Fitting a minibinder to a RelE/StbE family toxin

How does a small protein grip a surface where greasy side chains lie among charges of both signs? Covering nonpolar carbon is generally favorable, but any polar group stripped of water along the way needs a new partner. This is the problem posed by our target, a type II toxin-antitoxin system mRNA interferase toxin of the RelE/StbE family, from Oxalobacteraceae.

The target sequence: MHAIHWKKQAINDLIRIGQHIAKDSPTSAGKMIDLIEGKVTPLATHPNLGRTGRKRGTHELVAHESYIVIYRVLTKKIEILRVKHTAQQWPPATI

The starting design, a 72-residue minibinder: SIKRELKKLEEIAIKYRNNPKIIDLLTAFVKLLMLYIKDVKNGKQSEEDAVPIAKNMIALLREEAAIEEARQ

The predicted pose of the binder on its target:
Amino acid sequence: MHAIHWKKQAINDLIRIGQHIAKDSPTSAGKMIDLIEGKVTPLATHPNLGRTGRKRGTHELVAHESYIVIYRVLTKKIEILRVKHTAQQWPPATI
Amino acid sequence: SIKRELKKLEEIAIKYRNNPKIIDLLTAFVKLLMLYIKDVKNGKQSEEDAVPIAKNMIALLREEAAIEEARQ
């Protein structure tokens, strides 16, 4: 099985998501964070549950209608790289 | 240190214990921090990286608390 490894950027993405939601509904912020984390847990046993990602070497899991999880499958671990809003540009444009 | 930042989160929880908006956000943030710290103990991530994460959480909580106080 694969260990789930949350990268710093993914944690910061969830913090920003939670802050955004909390402005309207603090309870919903906590529920959304828990929902997204909960959708990631099955990747430990089903690493290909998400689709092949737009960025080379990544996968994408639709965690919620509004959020996708960007992750990478390695030999013994799953790296959770980013959590993006479905309307946000991904991969980032080079400017 | 991460211990110092965790103490600051505890102080926020005590100060705003009767403000559910702040407590709900704090609770969610602490869950995220514990996910990251678990990986630090397993050698997957640096404890040094956990400190900026915690500092960012504290700053955002203080900002939300200031907004809440202004609404009252």

All structures and binding outcomes here come from computed predictions, with nothing measured. The binder faces the target with its second and third helices and the loop between them. Each mutant makes one edit to the running best binder and is compared with it.

What happens if we change aspartate 24 to arginine, in the second helix? The modelled interaction gets much stronger. Aspartate touches and hydrogen-bonds to the target's Thr27, while arginine gives up that bond and lies along Thr27, Gly30 and Lys31. Its longer reach across the target helix probably explains the gain. The edit is carried forward.

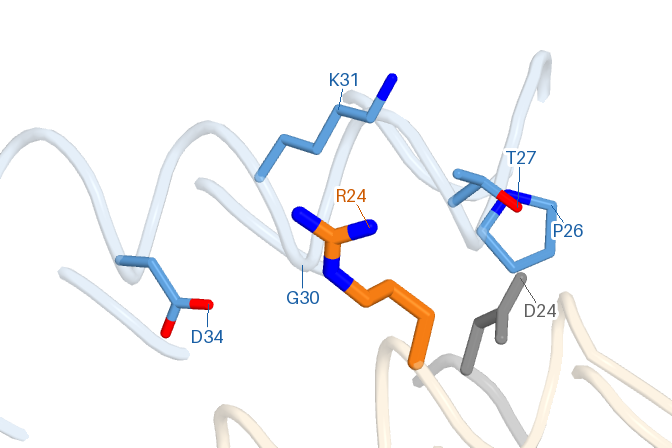
Aspartate 24 (old side chain, gray) to arginine (new, orange), with target Thr27, Gly30, Lys31 and Asp34 in blue. Throughout, dashed lines are the polar contacts of just the one model drawn; some don't hold up in repeat predictions, and the text doesn't count them.

How does leucine 32 to arginine fare, further along that helix? It is predicted to be severely damaging. Leucine nestles against the target's Ile11, Leu14 and Ile33, and the mutant cannot be placed reliably. A charge is presumably costly to bury in so oily a patch.

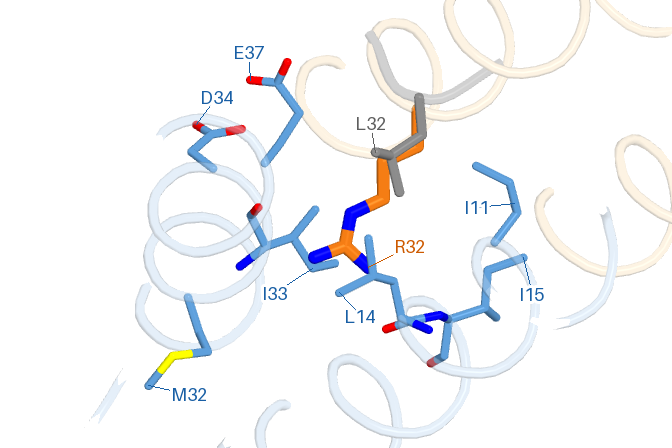
Leucine 32 to arginine, overlaid on the earlier design's pose near target Ile11, Leu14 and Ile33.

What about its neighbor, lysine 31 to alanine? The modelled interaction becomes much weaker. Lysine forms a salt bridge with the target's Asp34, which alanine cannot do. The mutant's binding position is uncertain, but the lost charge pairing is a likely cause.

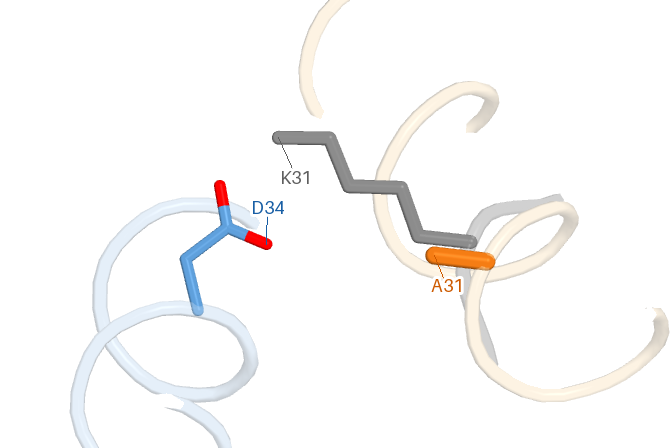
Lysine 31 to alanine, beside target Asp34.

In the third helix, what does proline 52 to aspartate do? This edit is predicted to be advantageous and joins the running best. Proline has no lasting contact with the target, whereas aspartate forms a salt bridge with its Lys8. The binder's Tyr36 also gains contact with target Trp6, and its Asn56 a hydrogen bond to target Asn12. Both the new charge and a more regular helix may contribute.

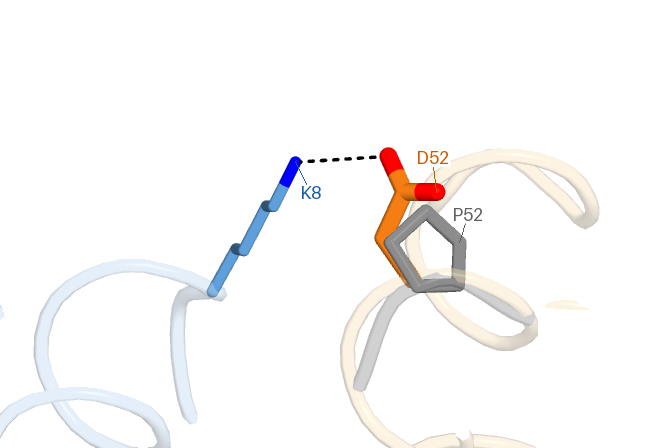
Proline 52 to aspartate, beside target Lys8.

Back in the second helix, what follows from tyrosine 36 to glutamine? Predicted binding weakens sharply. Tyrosine rests against the target's Trp6 and Lys8. Glutamine touches Ile11 and hydrogen-bonds to the Trp6 backbone, but the binder's Gln45 loses its own bond to that backbone. The mutant seems to trade one hydrogen bond for another while giving up the ring's broad surface.

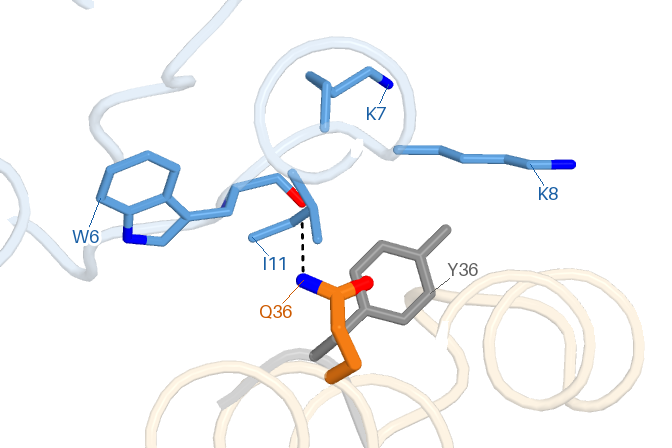
Tyrosine 36 to glutamine, with target Trp6, Lys8 and Ile11.

Does changing arginine 71 to leucine matter, near the binder's end? Yes, the modelled interaction gets weaker. Arginine hydrogen-bonds to the backbone of the target's Lys23, while leucine finds no consistent partner. A new salt bridge from binder Lys31 to target Glu37 apparently fails to compensate.

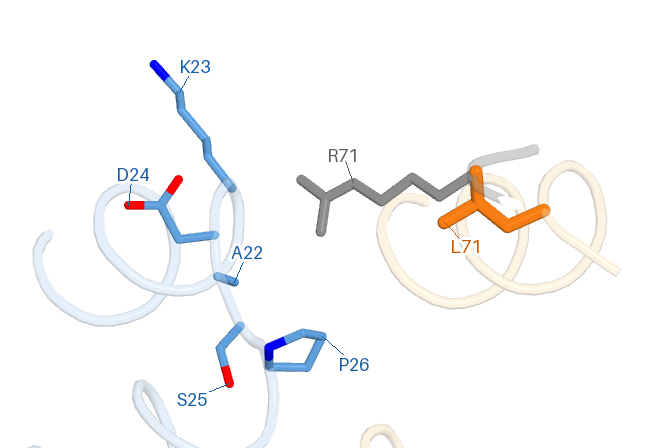
Arginine 71 to leucine, near target Ala22, Lys23 and Pro26.

Midway along the third helix, how does asparagine 56 to valine turn out? It is predicted to be damaging. A hydrogen bond to the target's Asn12 gives way to a glancing contact with its Ile15. Valine, nonpolar and branched close to the backbone, may suit neither this partly polar spot nor the helix.

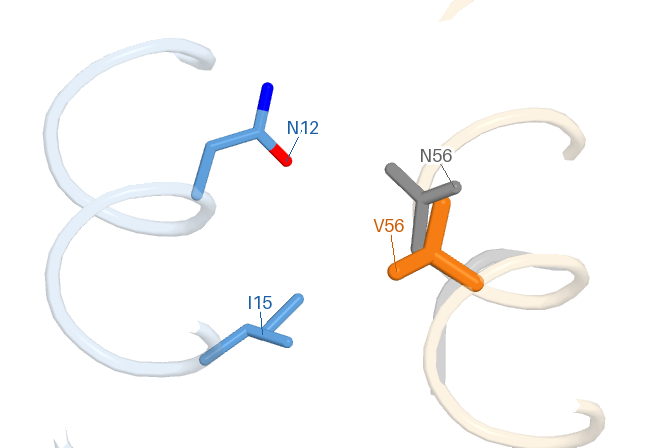
Asparagine 56 to valine, with target Asn12 and Ile15.

In the loop, what comes of glutamine 45 to methionine? The result is a far weaker modelled interaction. Glutamine hydrogen-bonds to the backbone of target Trp6, and with methionine no dependable arrangement of the complex emerges. The side chains are similar in length, which suggests that the amide is what this target strand needs.

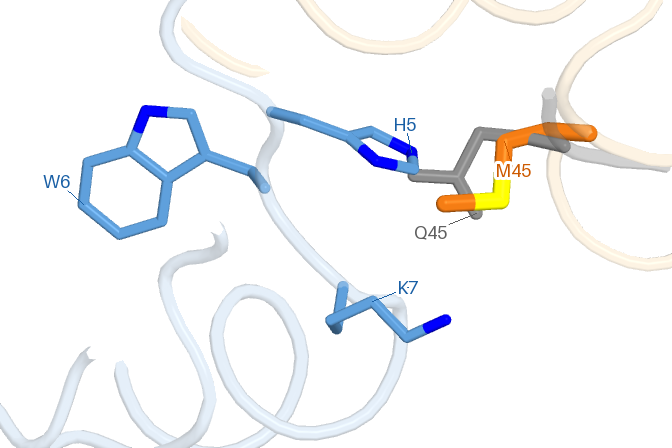
Glutamine 45 to methionine, with target His5, Trp6 and Lys7.

Suppose we change asparagine 56 to tyrosine? The predicted damage is large. Instead of bonding to the target's Asn12, tyrosine leans on Ile15 and hydrogen-bonds to Gln19. These reasonable-looking contacts do not explain the loss, although the ring may be too bulky here.

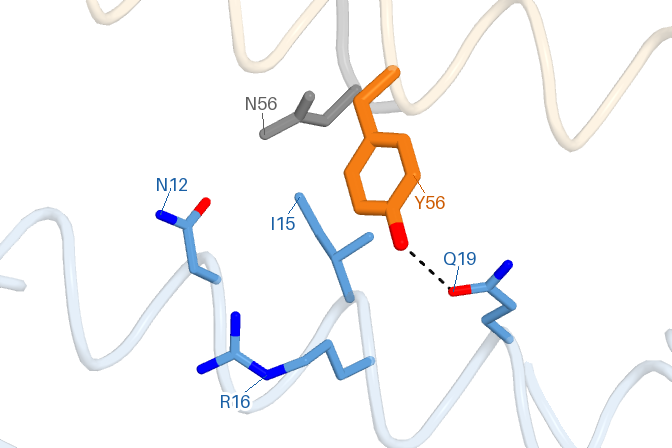
Asparagine 56 to tyrosine, with target Asn12, Ile15 and Gln19.

One turn further on, what is the effect of leucine 60 to isoleucine? It is predicted to be tolerated, with no clear gain, so leucine stays. Both isomers sit against the target's Gln19, which seems indifferent to their branching. Elsewhere, binder Leu25 meets target Pro26, and binder Asn56 loses its bond to target Asn12.

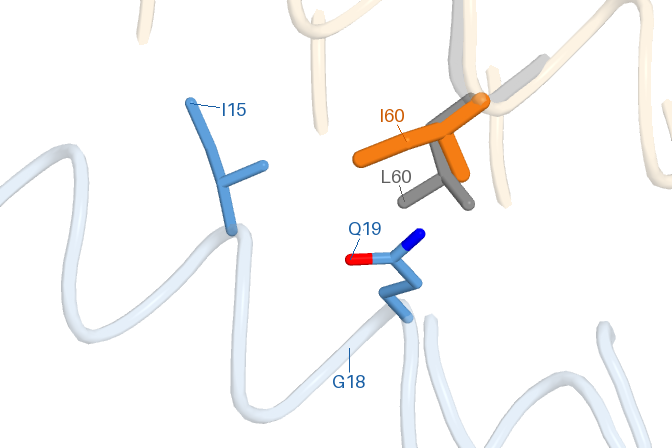
Leucine 60 to isoleucine, with target Ile15, Gly18 and Gln19.

Where does arginine 24 to alanine leave us? With a much weaker modelled interaction. In the running best, arginine spans the target's Thr27, Gly30 and Lys31 and also forms a salt bridge with Asp34. Alanine touches only Pro26, and binder Leu32 loses contact with target Glu37. Since aspartate also trails arginine, length and positive charge plausibly both help.

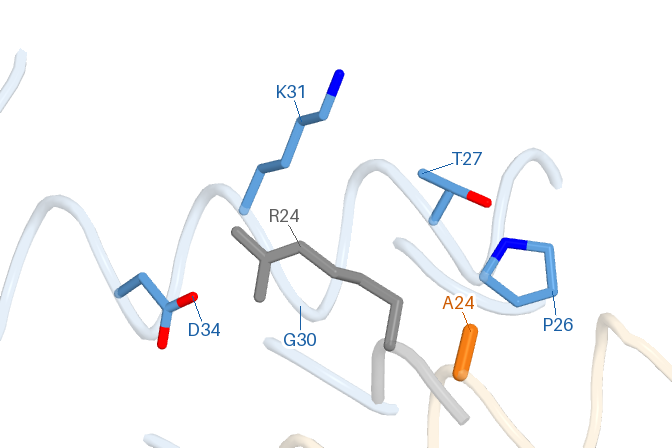
Arginine 24 to alanine, with target Pro26, Thr27, Gly30, Lys31 and Asp34.

How about tyrosine 36 to glutamate? This is predicted to be highly damaging. Tyrosine lies against target Trp6 and Lys8, whereas the mutant has no trustworthy placement to inspect. Glutamate and glutamine both fall far short, pointing to the missing aromatic ring more than to charge.

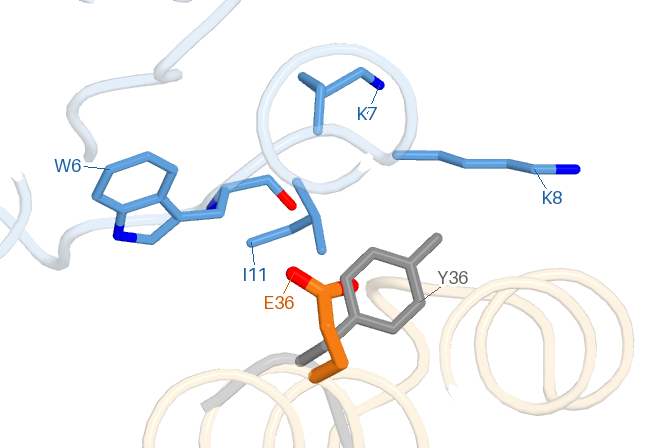
Tyrosine 36 to glutamate, with target Trp6, Lys8 and Ile11.

What should we expect from isoleucine 53 to threonine, in the third helix? The modelled interaction weakens greatly. Isoleucine presses against the target's Lys8 and Ile11. How the mutant docks is unclear, but a smaller side chain bearing a hydroxyl is probably a poor cover for their hydrocarbon surfaces.

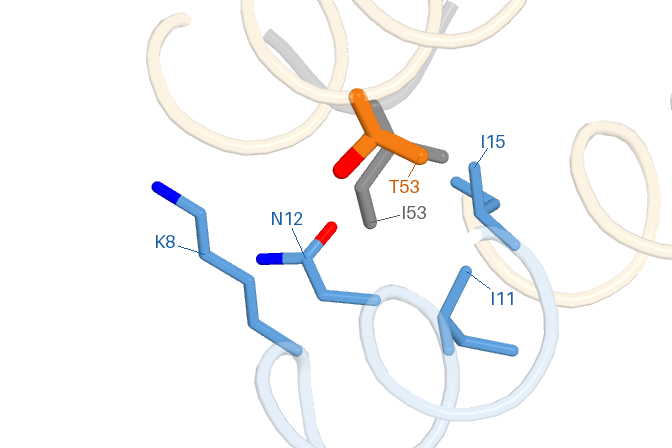
Isoleucine 53 to threonine, with target Lys8 and Ile11.

And isoleucine 53 to valine? It too is predicted to be very damaging. Valine keeps the contact with target Ile11 but no longer reaches Lys8. Being nonpolar seems insufficient, since valine and threonine are both shorter than isoleucine and both fare badly.

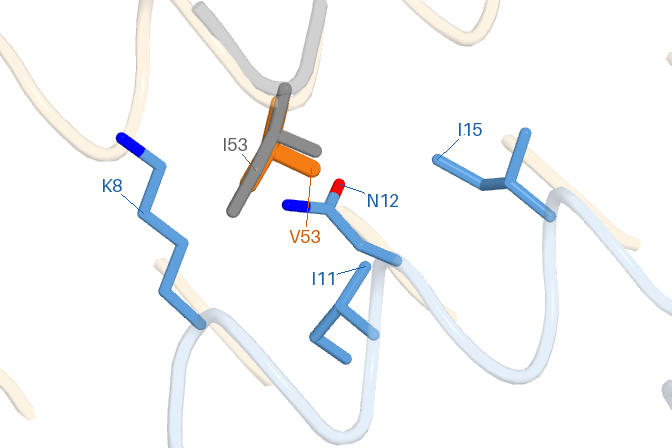
Isoleucine 53 to valine, with target Lys8 and Ile11.

Returning to the loop, what does lysine 44 to isoleucine bring? The modelled interaction gets stronger, and the edit is kept. Either side chain touches the target's His5, but with isoleucine present the binder's Asp39 gains a hydrogen bond to that histidine. A compact nonpolar neighbor may seat the ring better than a flexible charged one.

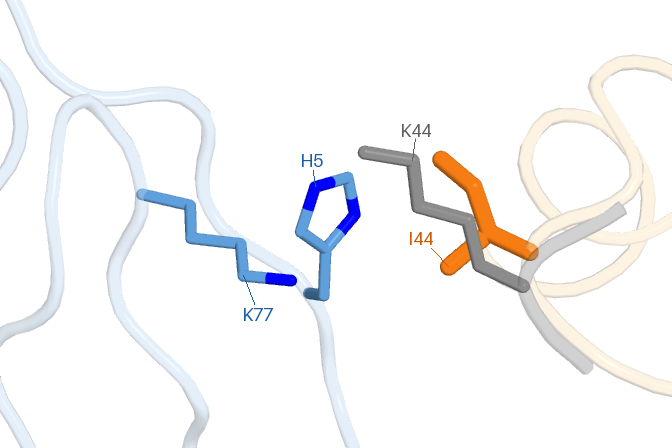
Lysine 44 to isoleucine, with target His5 and Lys77.

Late in the third helix, how does glutamate 68 to aspartate compare? Predicted binding is essentially unchanged, and glutamate remains. It only grazes the target's Pro26, so little seems lost when the shorter aspartate makes no regular contact.

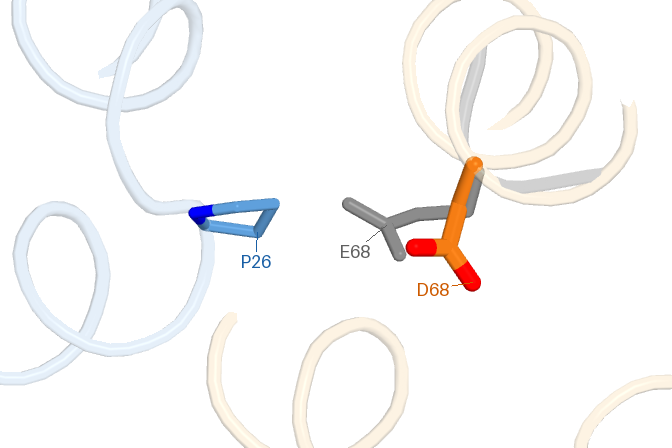
Glutamate 68 to aspartate, near target Pro26.

What if we change asparagine 56 to lysine? The edit is predicted to be tolerated, leaving the running best as it is. Asparagine bonds to target Asn12 and rests on Ile15, while lysine just brushes both. The hydrogen bond therefore looks dispensable, and the trouble with valine and tyrosine more likely lies in their shape or greasier character.

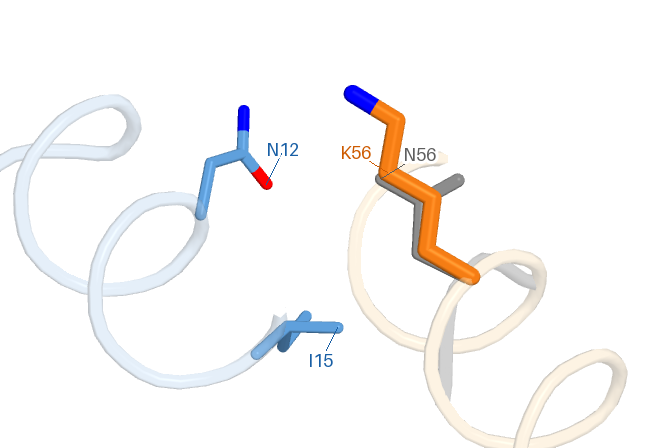
Asparagine 56 to lysine, with target Asn12 and Ile15.

The best design overall combines aspartate 24 to arginine, proline 52 to aspartate and lysine 44 to isoleucine. Its modelled interaction is much stronger than that of the start, and its interface is predicted with confidence.

Its sequence: SIKRELKKLEEIAIKYRNNPKIIRLLTAFVKLLMLYIKDVKNGIQSEEDAVDIAKNMIALLREEAAIEEARQ

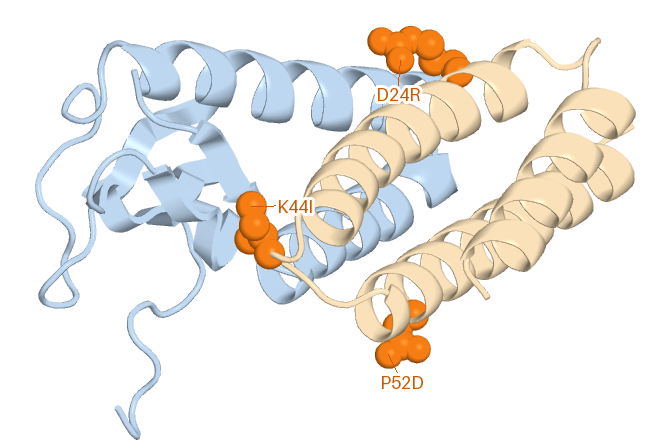
The final complex, with the target pale blue, the binder pale orange and side chains that differ from the start as orange spheres.

So what does this target want from a binder? The predictions favor a well-filled nonpolar center, with binder Leu32 against target Ile11, Leu14 and Ile33, the full length of binder Ile53 against target Lys8 and Ile11, and the ring of binder Tyr36 beside that same lysine. Around the center they favor complementary charges, with binder Arg24 and Lys31 near target Asp34 and binder Asp52 facing target Lys8. They also favor hydrogen bonds to the target backbone from Gln45 and Arg71, and a nonpolar Ile44 beside target His5.

The edits to avoid, by these predictions, put charge or shorter side chains in the center, remove those polar partners, or place valine or tyrosine at binder position 56. There is more room for a flexible polar residue at 56 and for conservative edits at binder positions 60 and 68.